A tyrosine on a short helix stands out among the loops that make up this site on a PQQ-binding-like beta-propeller repeat protein from Gammaproteobacteria. The binder is a 63-residue miniprotein. Every verdict on binding comes from a predicted score for the interface, and the structures too are computed rather than measured.

Target sequence, possibly one domain of the protein: MCPGFQSNSRPAPPVVAPIERNGIRYEQDMQSYDHGGDQPGGYLTAIDVKTGERLWMVKVYEVSDQSESGVDSIGIYFKSMALIPGRDALEIEDETGRRFIFDLINKTSDQVSETLIDTLGPIKIPQ

Starting binder: QINLEFTEQDLEYDGYNARQQFAEYASSPADVAVIRRQIEASPYRERLLRIFDRFLRRRAAAQ

That tyrosine is the target's Y33. Replacements are always in the binder, and the residues they touch belong to the target. Each variant is built on, and compared with, the best design so far.

## Variant 1: R50Y

R50, in the binder's third helix, has no steady contact with the target. With tyrosine there, predicted affinity is about the same, and the replacement is not kept. The ring rests on Y33 and Y50 hydrogen-bonds to the G37 backbone, but binder R54 loses its own bond to G37, so the changes may cancel.

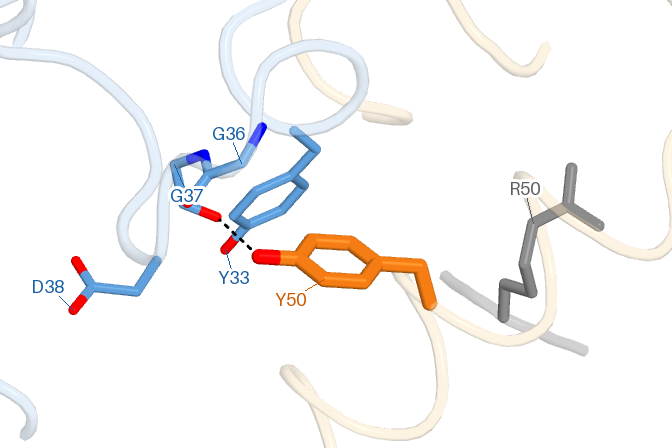
R50Y near target Y33, G36, G37 and D38, with the old side chain gray, the new one orange and target residues blue. Only one of the repeated predictions is pictured each time, with dashes for its possible hydrogen bonds; the text follows the consensus of the predictions, so the two can differ.

## Variant 2: R19F

In the first helix, R19 hydrogen-bonds to Y77 and the backbone of S73 and I74. Phenylalanine brings a predicted loss, and the binder cannot be placed with confidence. Its ring has no hydrogen-bond donors, which probably leaves those target groups unpartnered.

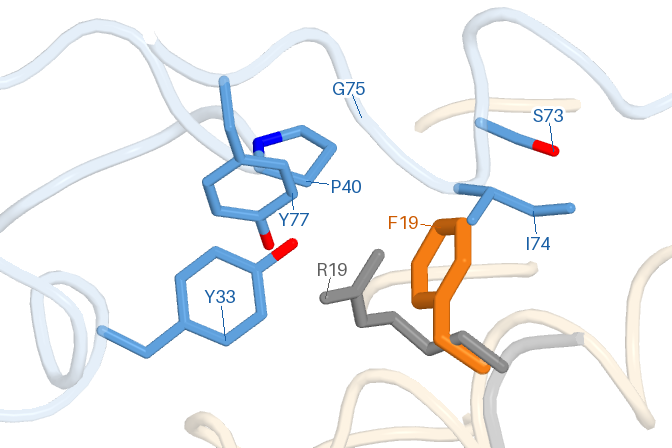
R19F, laid onto the earlier design's pose, near target S73, I74 and Y77.

## Variant 3: E5W+D14L

Both positions lie in binder loop regions. E5 makes no lasting contact, while D14 nestles against Q31, S32 and Y33, hydrogen-bonding to S32 and the backbone of S32 and Y33. The variant scores below the starting design, with no reliable pose. Removing the carboxylate of D14 is the likelier cause, though neither replacement is tested alone.

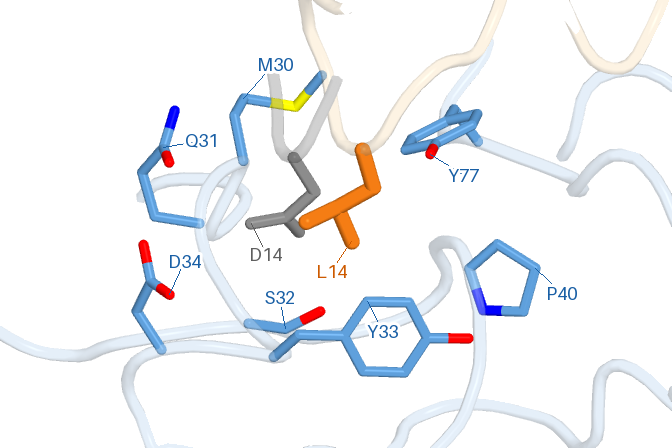
D14L near target Q31, S32 and Y33.

## Variant 4: Y13V

The binder's loop residue Y13 lies against the target's P13 and M30. Valine leaves predicted affinity essentially unchanged and is not adopted. It touches the same residues plus Y77, and its backbone hydrogen-bonds to M30 and Y77. A smaller nonpolar group seems sufficient here.

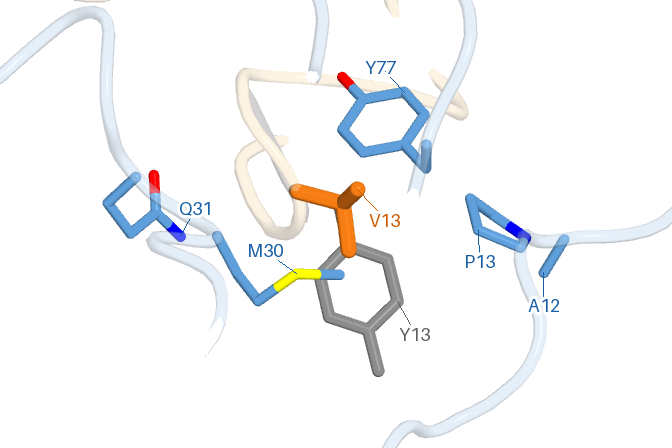
Y13V near target P13, M30 and Y77.

## Variant 5: Q20Y

Q20, in the first helix, leans on R10 and I74. The tyrosine variant scores level with the starting design, which stays. Y20 finds the same partners, apparently adding little, while binder R58 loses a salt bridge with D65.

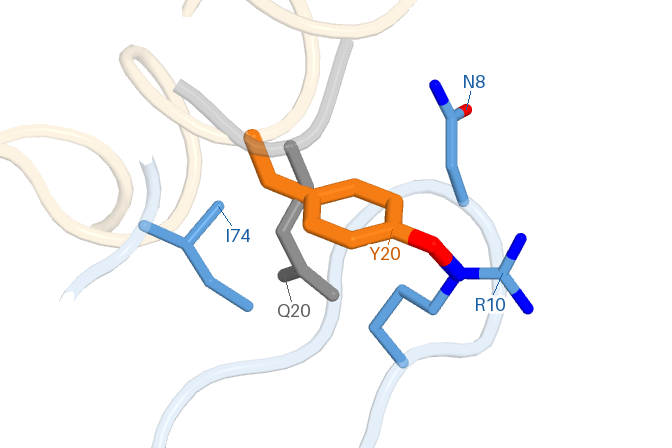
Q20Y near target N8, R10 and I74.

## Variant 6: E24H+F55A

E24 in the first helix only grazes S7, and F55 in the third rests on S73. Predicted affinity is lower, and the binder's position becomes uncertain. Losing the phenyl ring might weaken the contact or the packing between binder helices, but the histidine's effect cannot be separated out.

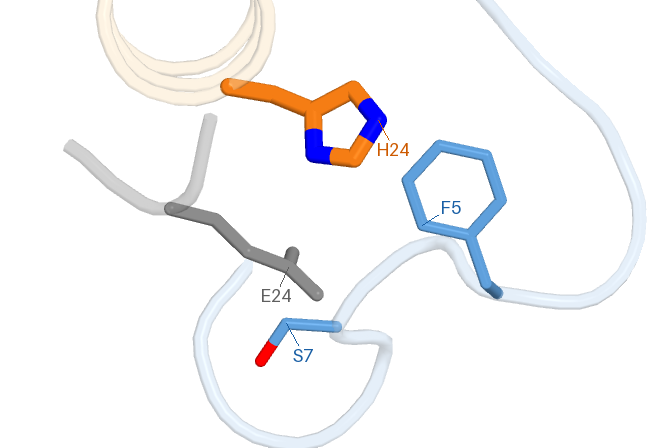
E24H near target F5 and S7.

## Variant 7: Q20M

Methionine replaces the glutamine that touches R10 and I74. There is no clear predicted gain or loss, so Q20 remains. M20 keeps those contacts, suggesting that they do not depend on glutamine's amide.

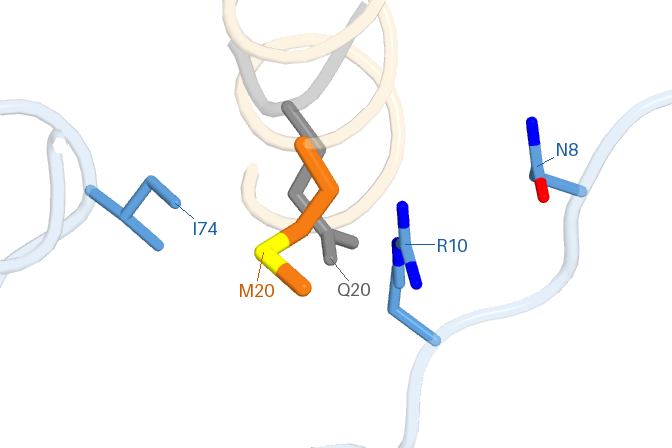
Q20M near target N8, R10 and I74.

## Variant 8: Q20R

The same glutamine, beside R10 and I74, now becomes arginine. Predicted affinity is higher, and this becomes the best design so far. The binder shifts: R20 lies against P11 and I74, binder Y16 also reaches P11, and binder N17 hydrogen-bonds to the P11 backbone. With no salt bridge from R20, the benefit may come from the new seating.

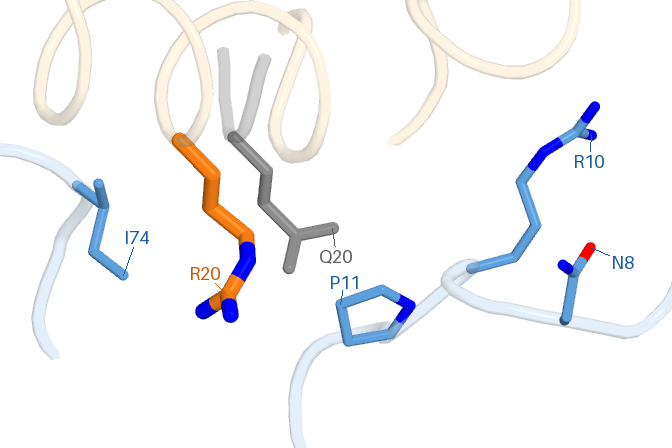
Q20R near target R10, P11 and I74.

## Variant 9: R58W

From the third helix, R58 hydrogen-bonds to the backbone of D38 and V63 and lies along Q39, P40 and D65. Tryptophan scores below the best design so far. It touches Q39, P40, V63, D72 and S73, but the backbone bonds vanish. Ring packing seems a poor substitute for arginine's donors in this acidic region.

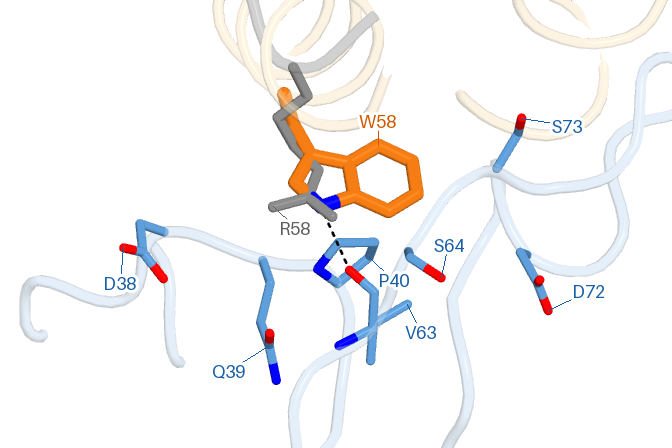
R58W near target D38, Q39, P40, V63, D72 and S73.

## Variant 10: R50Y

R50 still has no steady partner, and tyrosine is now tried in the design carrying R20. The result is a predicted gain, and Y50 is carried forward. As the pose shifts again, it packs against Y33 and G36 and hydrogen-bonds to the backbone of G36 and G37. The binder's L11 and Y13 add bonds to Q31 and Y77, while its Y16 leaves the target's P11, A12 and P13. Since this replacement was neutral in variant 1, its value seems to depend on how the binder sits.

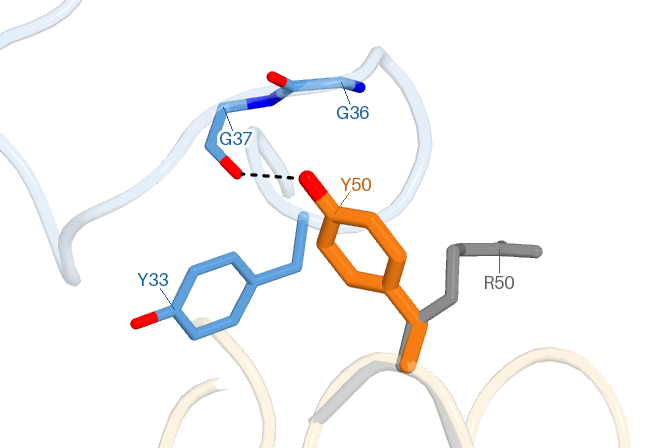
R50Y near target Y33, G36 and G37, with the old binder laid onto the new pose.

## Variant 11: Y16A+R20Y

In the current pose, Y16 of the first helix touches S9, R10 and I74, and R20 hydrogen-bonds to the S7 backbone. The pair scores above its parent and becomes the best design so far. A16 touches R10 and bonds to S9 through its backbone, Y20 rests on S9, and binder N17 gains a hydrogen bond to S9. A smaller residue 16 may let the helix settle against this loop, but neither replacement can be credited alone.

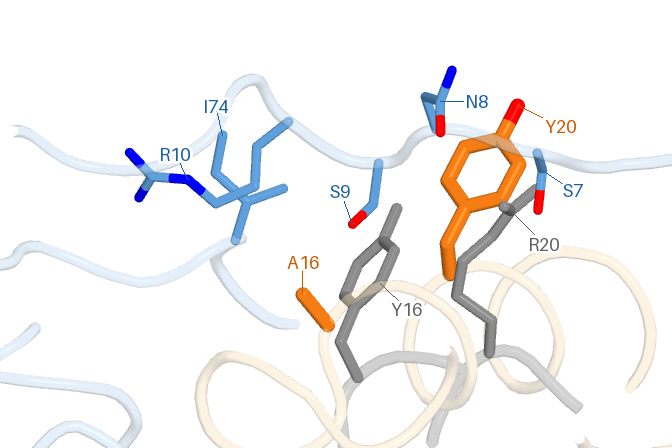
Y16A+R20Y near target S7, S9, R10 and I74.

## Variant 12: F55M+A62I

In the third helix, F55 now lacks a steady target contact, and A62 sits against D65. Predicted affinity falls. M55 reaches V71 and I62 meets E68, but binder Y50 loses G36 and binder R58 its bond to D38. Either replacement could be nudging the helix away from those partners.

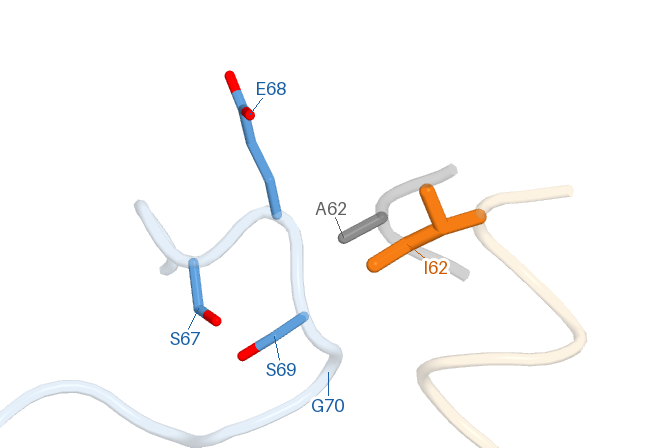
A62I near target S67, E68, S69 and G70, with the old binder laid onto the new pose.

## Variant 13: R19E

R19 now lies against P40 and hydrogen-bonds to the S73 backbone. Reversing its charge causes a large predicted loss. E19 only brushes P40 and I74, the binder moves, and its L11 and D14 lose contacts with Q31. Like phenylalanine, glutamate cannot donate to a backbone carbonyl, and the target's nearby D72 may also repel it.

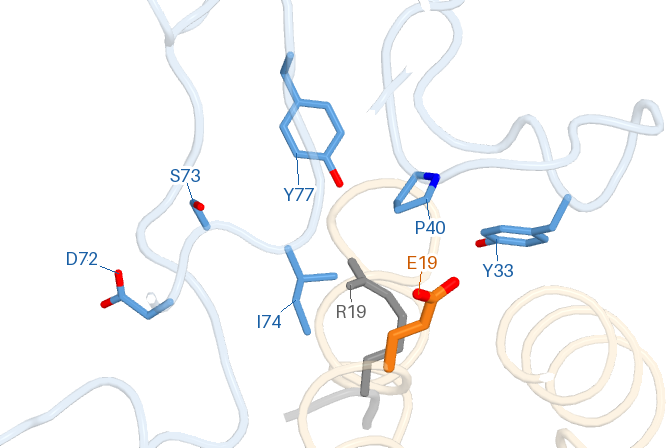
R19E near target P40, D72, S73 and I74.

## Variant 14: Q21M

Q21, in the first helix, has no regular partner on the target. The methionine variant scores below the best design so far. M21 finds no partner either, and binder N17 loses a hydrogen bond to S9. The contacts do not explain how the replacement causes this.

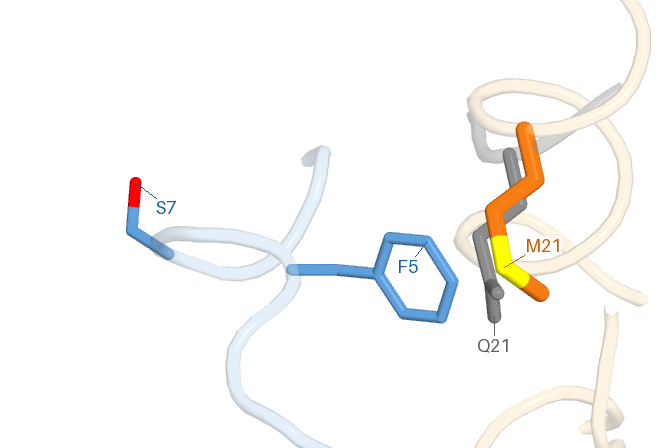
Q21M near target F5 and S7.

## Variant 15: Y50R

Y50 packs against Y33 and G36 and bonds to the backbone of G36 and G37. With the original arginine restored, predicted affinity is far lower. R50 forms a salt bridge with D34 instead, and the binder's N17 loses a bond to S9 while its Y20 leaves that residue. In this pose, a charge pair apparently cannot replace the tyrosine's fit.

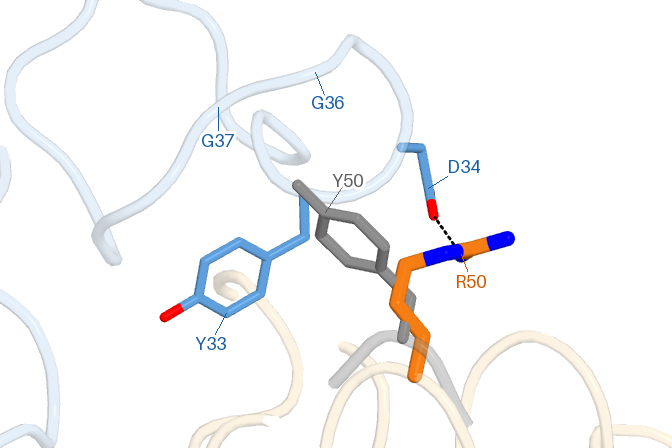
Y50R near target Y33, D34, G36 and G37.

## Variant 16: Y13N

Binder Y13 covers the target's A12, P13, M30 and Y77, and its backbone bonds to Y77. Asparagine gives a predicted loss. It keeps that bond and touches P13 and M30, but no longer packs against A12 or Y77. As valine was tolerated earlier, nonpolar character may matter more than size.

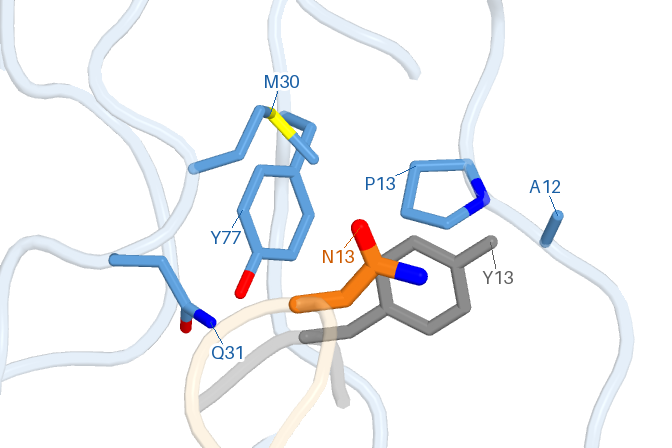
Y13N near target A12, P13, M30 and Y77.

## Variant 17: Y50L

Leucine replaces the tyrosine that engages Y33, G36 and G37. This variant scores far below the best design so far. L50 hardly reaches Y33 and D34, and binder I51 also loses contact with Y33. Without the ring's reach or its hydroxyl, a hydrophobic side chain seems inadequate.

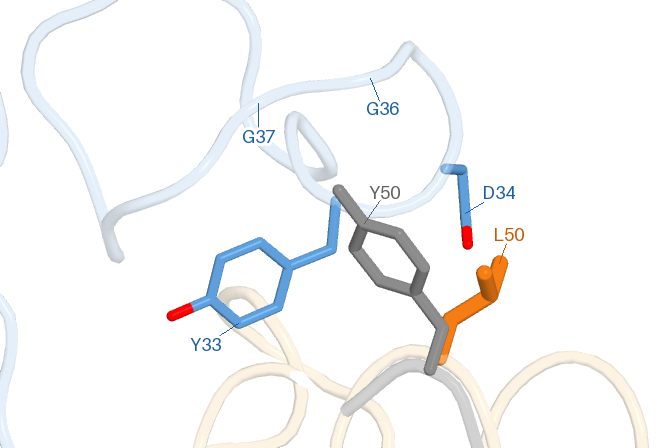
Y50L near target Y33, D34, G36 and G37.

## Variant 18: E12Q+Y50H

The binder's loop residue E12 skims Q31, while Y50 holds Y33, G36 and G37. The predicted loss is large. Q12 still only skims Q31. H50 packs against Y33 and bonds to its backbone but misses the glycines, and binder R58 loses Q39 and its bond to V63. Histidine's shorter reach is the likely cause, in line with the other replacements of Y50, although E12Q may contribute.

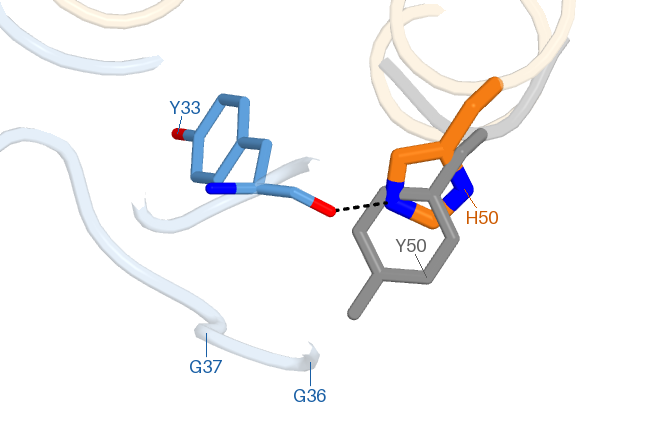
Y50H near target Y33, G36 and G37.

## What the target wants

The best design overall is variant 11, which differs from the start by Y16A+Q20Y+R50Y. Its predicted affinity is far higher, and its interface is modelled with confidence.

Final binder: QINLEFTEQDLEYDGANARYQFAEYASSPADVAVIRRQIEASPYRERLLYIFDRFLRRRAAAQ

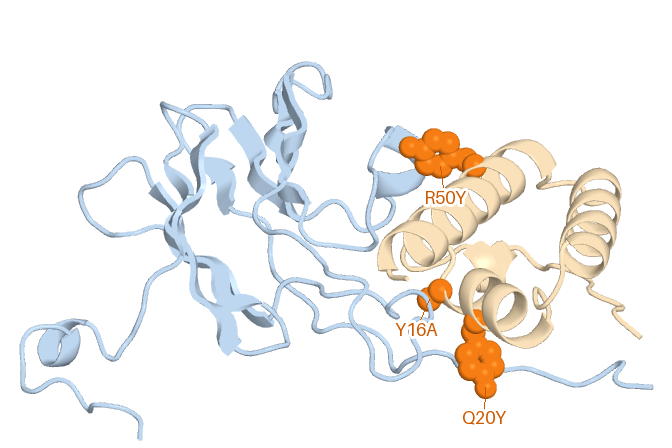
The final complex, with the target pale blue, the binder pale orange and side chains that differ from the start as orange spheres.

In the final pose, the predictions favor tyrosine at binder position 50, long enough to lie on the target's Y33 and bond to the backbone of G36 and G37. The binder's I51 and R54 also pack around Y33, and its R47 pairs with D34. Arginine is preferred at binder positions 19 and 58, where it donates hydrogen bonds to target loop backbone.

In the binder's loop, position 13 appears to need a nonpolar surface against P13 and M30. D14 is worth keeping for its hydrogen bonds to S32, Y33, G41 and Y77, though it was never replaced alone. On the first helix, the predictions favor A16 together with Y20, which join N17 against the target loop around S9.

The modelled losses argue against arginine, leucine or probably histidine at binder position 50, phenylalanine or glutamate at 19, tryptophan at 58, asparagine at 13 and methionine at 21. Both pairs that remove F55 also score lower. A neutral result need not rule a residue out: the tyrosines at 20 and 50 each make little predicted difference in the starting design, yet both belong to the final one.